Scientist: The target is the acyl carrier protein from Eubacteriales.

Target sequence: MALLQLTCNIYGIRMNTVDERLKTIILSTMRIGIDLEDIEEETDLINDLLFDSIQVLRLISRIEEEFAITIENEDSLVELVQNYGLLKGFIEKTVTGDSRC

Starting binder: SSIEELLKINAPAIVEFRKERIKSGEPVSTKKFASELSSIMNLVKAVKASASASGEEISEEEIFDKIDAYVSKNIDKKEEEKVIKKRLKKRKQ

Structure prediction before any mutation:
């Protein structure tokens, strides 16, 4: 039985989703204000939001801190930030592997 | 200082690349972006090594702050904002 999933939901504790937390981090690295709703699954942080290389590196550092994970510097990093949904999915998979819920 | 020298050598190229992207409006080459990313990672390593040799510690966030301050000072924020909003509007069509 997977009781851990049930206990996370049963207590009624409101937890920010990975989606909400990741969007907050993205907005924190930007120099302009956009709405959270402007970030969609297919959003390309580099070409739609004009992230430069510094913003990408800051984003990764802040993700590592927020989610308590280590992102090894892989060749696919640029591809991940070019698709919000892939980046989110990577984080969700990595966080779930740590058995937090 | 050697940190200031490293920034003087490397930061202008970052500014020029960003200005080009803002002006062009074209998608960036993935290879060219990855090359710049790698160069900045090497700059961070060099700054850390220089600080360590002087008995100092500097965090990556402090290094990014210094680089970002240089870039931000040389980029028209209103032009940047206009391009981003245009890109977001175009995508929704």
């Amino acid at each position: 039985m997977a009781l851990l999933q049930l206990t996370c939901n049963i207590y009624g504790i409101r937890m920010n989703t990975v989606d909400e937390r990741l969007k907050t981090i993205i907005l924190s690295t930007m120099r302009i204000g956009i709405d959270l709703e402007d970030i969609e699954e297919e959003t390309d942080l580099i070409n739609d939001l004009l992230f430069d290389s510094i913003q990408v590196l800051r984003l990764i550092s802040r993700i590592e801190e927020e989610f308590a994970i280590t992102i090894e510097n892989e060749d696919s990093l640029v591809e991940l930030v070019q698709n919000y949904g892939l980046l989110k999915g990577f984080i969700e998979k990595t966080v779930t592997g740590d058995s937090r819920c | 200082s050697s940190i200031e020298e490293l920034l003087k050598i490397n930061a202008p190229a970052i500014v020029e690349f960003r200005k080009e992207r803002i002006k062009s409006g074209e998608p960036v080459s993935t290879k060219k972006f990855a090359s710049e990313l790698s160069s900045i990672m090497n700059l961070v390593k060099a700054v850390k090594a220089s600080a360590s040799a002087s008995g100092e510690e500097i965090s990556e966030e402090e290094i990014f702050d210094k680089i970002d301050a240089y870039v931000s000072k040389n980029i028209d924020k209103k032009e940047e904002e206009k391009v981003i909003k245009k890109r977001l509007k175009k995508r929704k069509q």

Colleague: Every structure and every effect on binding here comes from computation, not experiment.

Scientist: The first trial changes the binder from A to E at position 69. True or false: this is predicted to favor binding.

Colleague: False; predicted binding is about the same. Position 69, in helix 3, makes no steady contact with the target as either residue, so the new charge has no evident partner. The starting binder remains the working design.

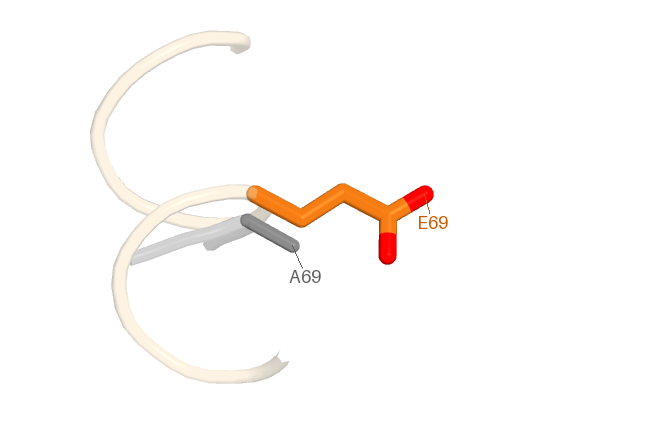
A to E at position 69, with no target residue near enough to draw; close-ups show old side chains in gray, new ones in orange and target residues in blue. In every panel, a dashed line is a polar contact in that particular model; the text goes by what most predictions agree on, which may be fewer bonds.

Scientist: With F to W at position 33 and A to M at position 34, is the variant expected to bind worse?

Colleague: No, about equally. In helix 2, W33 keeps the phenylalanine's packing against the target's I46, D52, S53, V56 and V78, and adds a hydrogen bond to the backbone of target F51. M34 rests on target V78, which alanine only grazes. Other packing is lost, including binder L37 against target V56, so gains and losses may cancel. Neither mutation is kept.

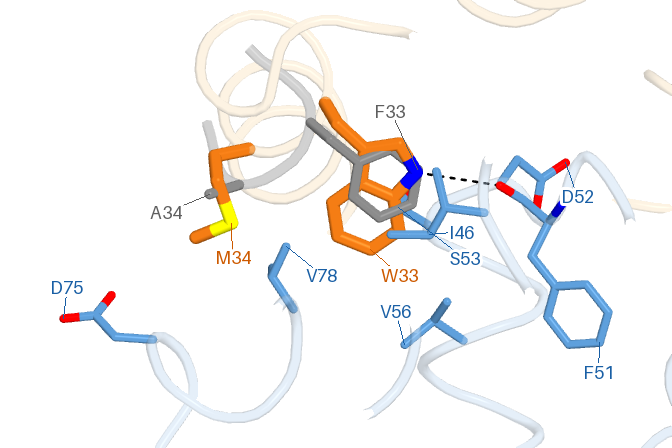
F to W at position 33 and A to M at position 34, with target I46, F51, D52, S53, V56 and V78.

Scientist: Suppose we introduce T to Q at position 30 and K to N at position 92. What happens to predicted binding?

Colleague: Probably little change. Q30, in helix 2, loosens the threonine's packing on target V78. N92, in helix 4, is uncharged and gives up the salt bridge to target D38. Neither contact seems essential, but the working design stays.

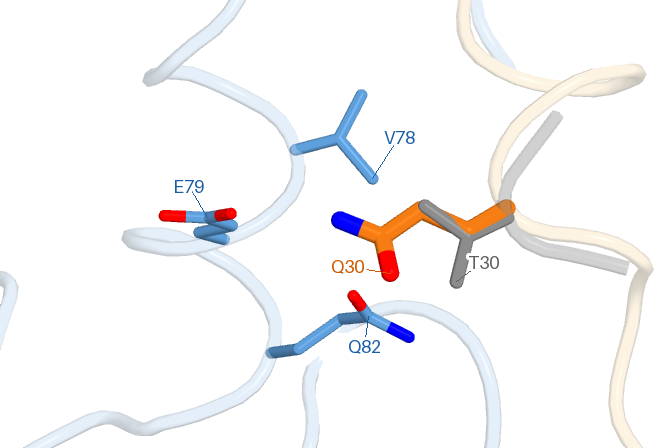
T to Q at position 30, with target V78, E79 and Q82.

Scientist: True or false: A to V at position 34 improves modelled binding.

Colleague: False; it is essentially unaffected. Alanine skims target V78, and valine only skims V78 and D75. The extra bulk apparently buries little, and alanine stays.

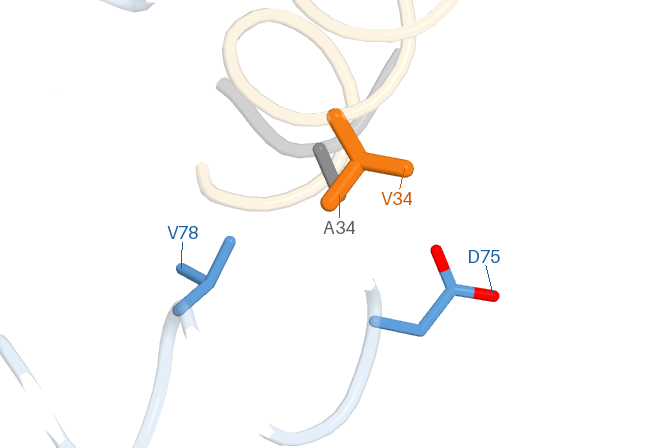
A to V at position 34, with target D75 and V78.

Scientist: Is a variant with E to Q at position 36 predicted to bind worse?

Colleague: No, much the same. This helix 2 glutamate packs against target S53 and hydrogen-bonds to it, while glutamine hardly reaches it. A new hydrogen bond from binder T30 to target Q82 may compensate. The mutation is dropped.

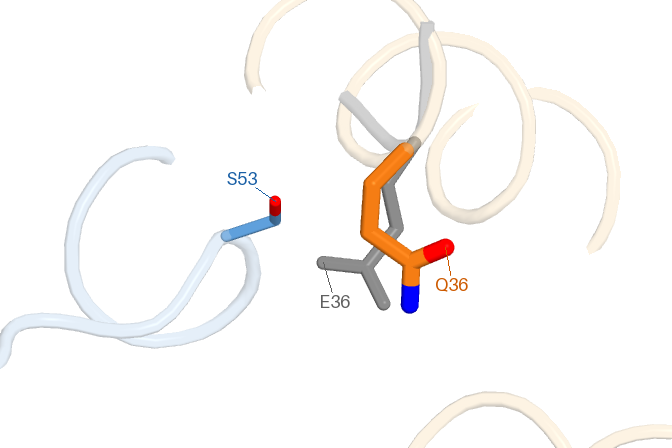
E to Q at position 36, with target S53.

Scientist: Suppose position 92 goes from K to R. What do the predictions say?

Colleague: Binding hardly changes. Both side chains are long and positive, and both form a salt bridge with target D38. Lysine stays.

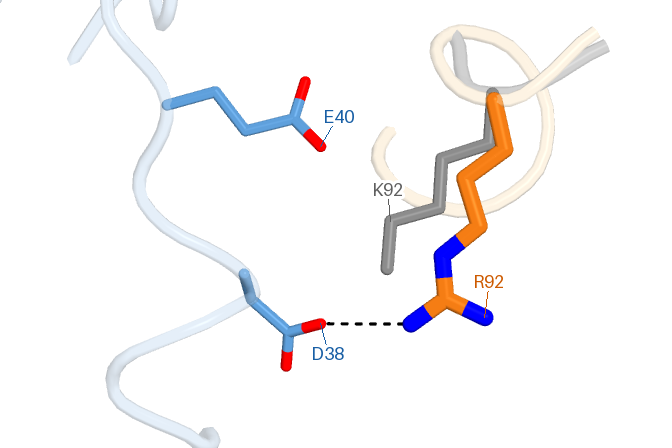
K to R at position 92, with target D38 and E40.

Scientist: True or false: D to E at position 65 is predicted to favor binding.

Colleague: True, and by a large margin. The local contacts don't explain it: D65, in helix 3, forms a salt bridge with target R58, whereas E65 only brushes it. Salt bridges from binder E61 to target R62 and binder E80 to target R31 also disappear. Meanwhile, helix 1 engages more, with I14 packing on target D52, I22 on target L50, and R18 hydrogen-bonding to target Q55. The binder may be settling slightly differently. This becomes the working design.

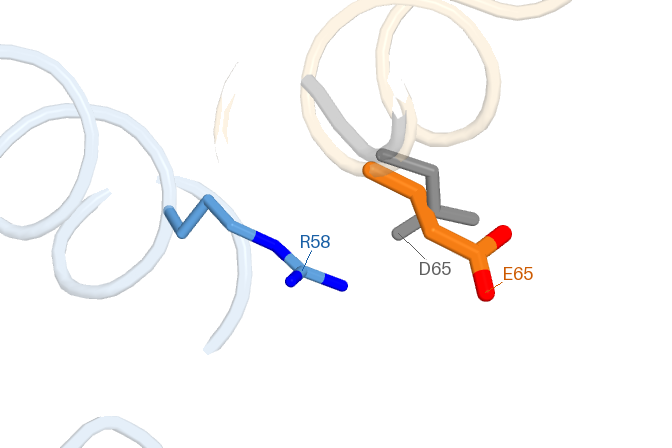
D to E at position 65, with target R58.

Scientist: With S to R at position 72 and I to L at position 75, should we expect worse binding?

Colleague: No, it is predicted to be about equal. R72 in helix 3 and L75 in the following loop both pack on target R31, which the old residues scarcely touch. But R72 also brings its positive charge near target R58, possibly offsetting that packing. Neither is carried forward.

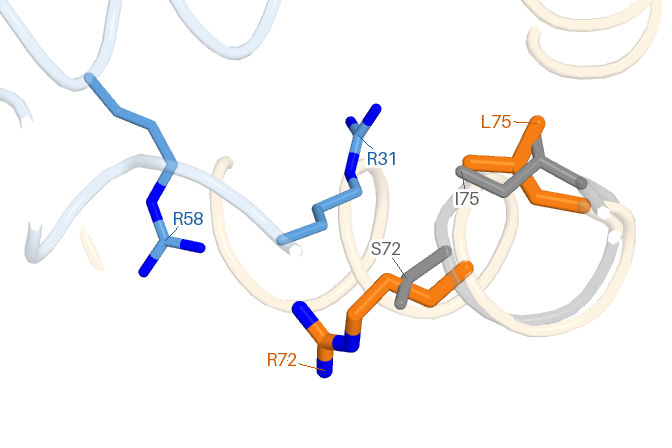
S to R at position 72 and I to L at position 75, with target R31 and R58.

Scientist: Suppose we put in E to Y at position 80. How does modelled binding respond?

Colleague: It becomes far weaker. E80, in helix 4, only grazes target L50, while tyrosine packs on the target's R31, I32 and L50 and hydrogen-bonds to its Q55. Yet binder I14 and I22 lose their recently gained packing. The ring may crowd helix 1, and removing a negative charge near target R31 may also cost something, though neither cause is established. Glutamate stays.

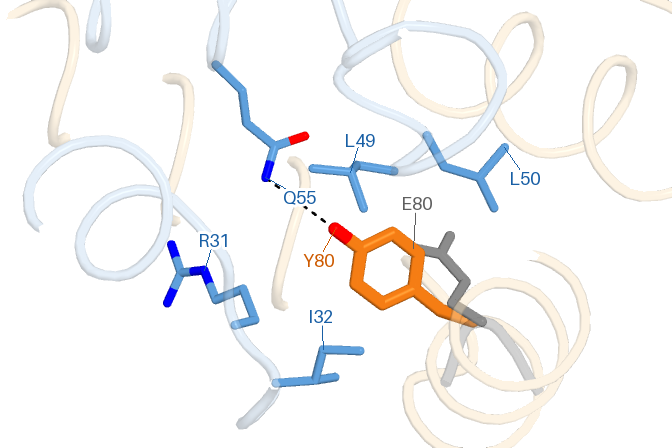
E to Y at position 80, with target R31, I32, L49, L50 and Q55.

Scientist: True or false: L to Y at position 37 strengthens predicted binding.

Colleague: False; it stays about level. Tyrosine keeps this helix 2 leucine's packing on the target's S53, V56 and L57, reaches its E74, and gains a backbone hydrogen bond to S53. Binder T30 loses its packing on target V78. Leucine seems to cover the greasy patch well enough, and it stays.

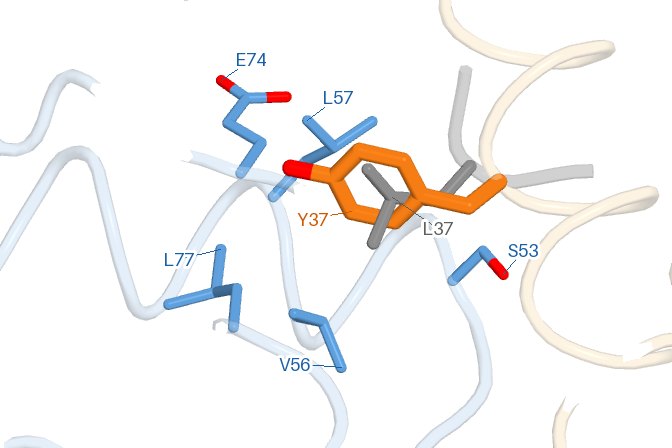
L to Y at position 37, with target S53, V56, L57, E74 and L77.

Scientist: Is a variant with E to H at position 36 and E to A at position 65 expected to bind worse?

Colleague: No, about equally. H36 loses the hydrogen bond and packing with target S53, and A65, like E65, makes only glancing contact with target R58. Since alanine is tolerated, at least in this pair, the earlier gain may owe more to removing aspartate than to adding glutamate. The working design is unchanged.

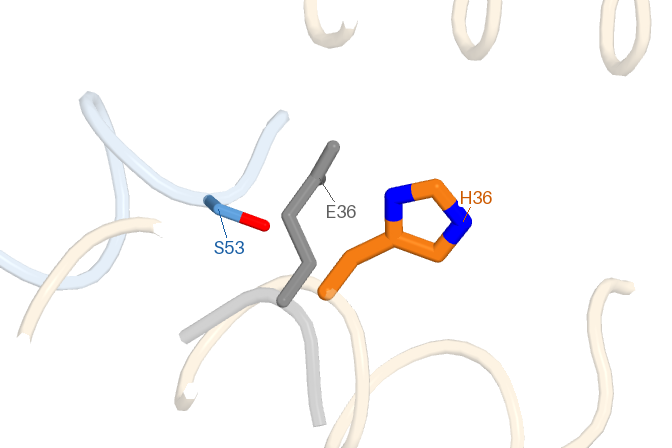
E to H at position 36, with target S53.

Scientist: Suppose position 41 changes from M to I. What is the prediction?

Colleague: Little change in binding. Both residues pack on target L57 from helix 2, so either hydrophobic shape appears to serve. Methionine stays.

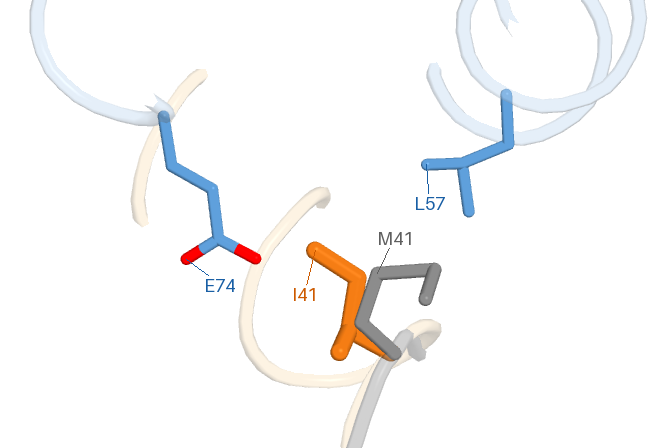
M to I at position 41, with target L57 and E74.

Scientist: True or false: R to K at position 18, together with R to M at position 21, is predicted to favor binding.

Colleague: True, it is a clear gain. Both sit in helix 1. K18 keeps the arginine's salt bridge to target D52 and its hydrogen bonds to target Q55 and the L50 backbone, while its packing shifts from L50 to D52. It still lies near the like-charged target R31. M21 trades hydrogen bonds to the backbone of target I46 and F51 for packing on target L50 and D52.

A flexible, nonpolar side chain plausibly suits that leucine, but neither mutation is tried alone, so the credit is shared. Binder I14 and I22 lose their packing here too, so that loss alone is unlikely to explain the result with Y80. Both mutations join the working design.

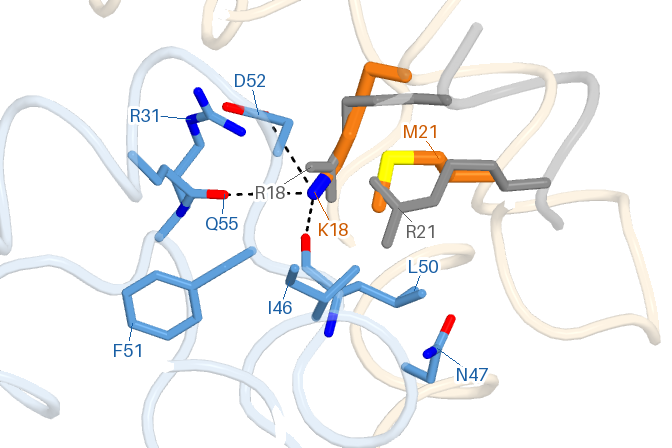
R to K at position 18 and R to M at position 21, with target R31, I46, L50, F51, D52 and Q55.

Scientist: Does I to V at position 84 make predicted binding worse?

Colleague: No, it is about the same. Though smaller, valine still packs from helix 4 onto the target's hydrophobic I32, L49 and L50. Isoleucine is retained.

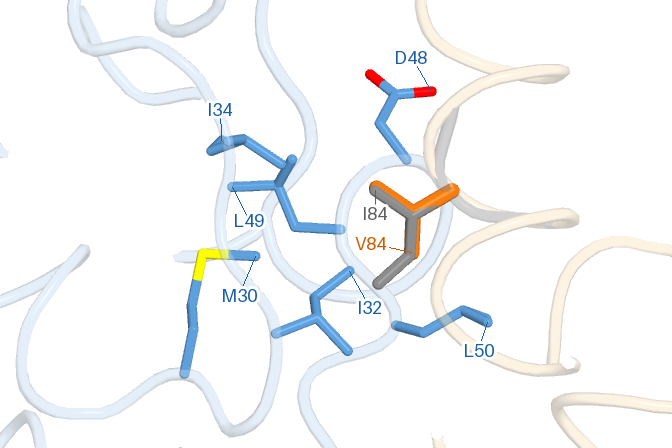
I to V at position 84, with target I32, L49 and L50.

Scientist: Suppose we try T to M at position 30. What happens to computed binding?

Colleague: Very little. Methionine keeps the packing on target V78 and extends to target Q82, with no evident benefit from the longer reach. Threonine stays.

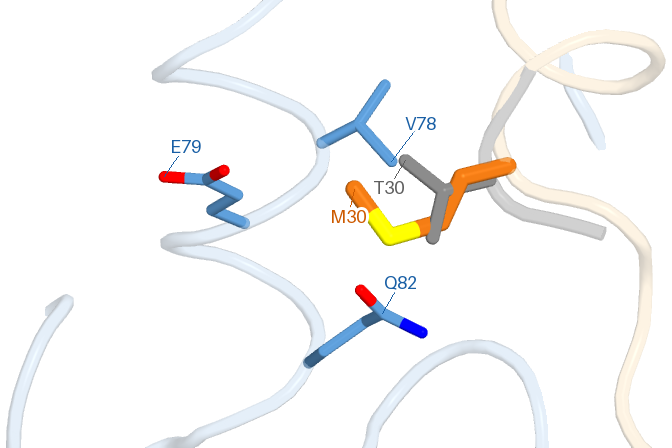
T to M at position 30, with target V78, E79 and Q82.

Scientist: True or false: on the current working design, A to E at position 69 favors predicted binding.

Colleague: False; it makes no real difference. Neither residue holds a steady contact with the target, so alanine remains.

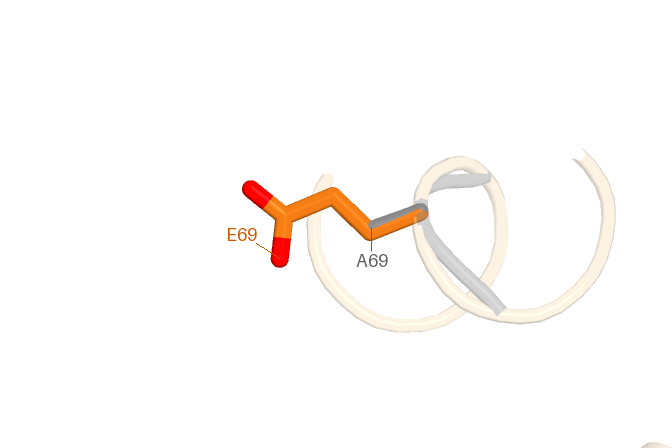
A to E at position 69, with no target residue near enough to draw.

Scientist: Is a variant combining T to M at position 30 and I to V at position 84 expected to bind worse?

Colleague: No, about equally, as with each alone. M30 packs on the target's I46, V78 and Q82, while binder F33 loses V78, so contact may simply be redistributed. V84 holds the same hydrophobic patch as isoleucine. Neither is kept.

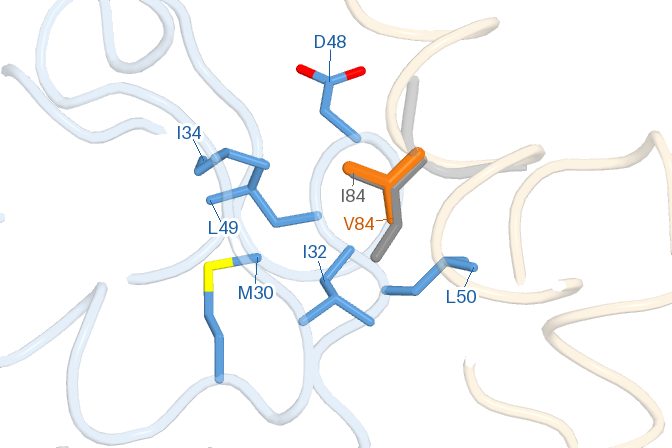
I to V at position 84, with target I32, L49 and L50.

Scientist: Which design is best overall?

Colleague: The one carrying R to K at position 18, R to M at position 21 and D to E at position 65. It is predicted to bind far better than the start, with a confidently modelled interface.

Final binder: SSIEELLKINAPAIVEFKKEMIKSGEPVSTKKFASELSSIMNLVKAVKASASASGEEISEEEIFEKIDAYVSKNIDKKEEEKVIKKRLKKRKQ

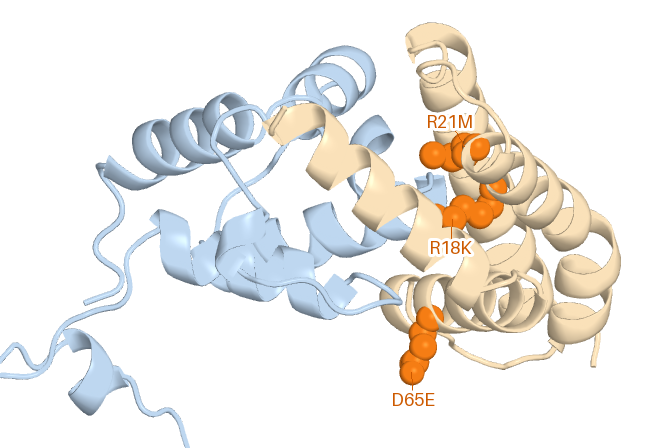
The whole final complex, with the target in pale blue, the binder in pale orange and side chains that differ from the start as orange spheres.

Scientist: What does this target want from a binder?

Colleague: The predictions favor hydrophobic side chains over two patches. Binder F33, L37, I40, M41, F64 and I67 cover the region around the target's S53, I54, V56 and L57, while V83, I84 and L88 cover its I32, I34, L49 and L50. Positions 33, 37, 41 and 84 tolerate other nonpolar or aromatic residues; the rest are untested.

Complementary charges surround these patches. Acidic binder E61 and D68 meet target R58, with D68 also reaching R31, and basic K18, R91 and K92 meet target D52, D48 and D38, though the last pairing seems dispensable. The predictions favor lysine at 18 together with methionine at 21, and glutamate over aspartate at 65. They argue against tyrosine at 80, and show no reward for extra bulk at 30, 34 or 37. More contacts alone do not mean better predicted binding.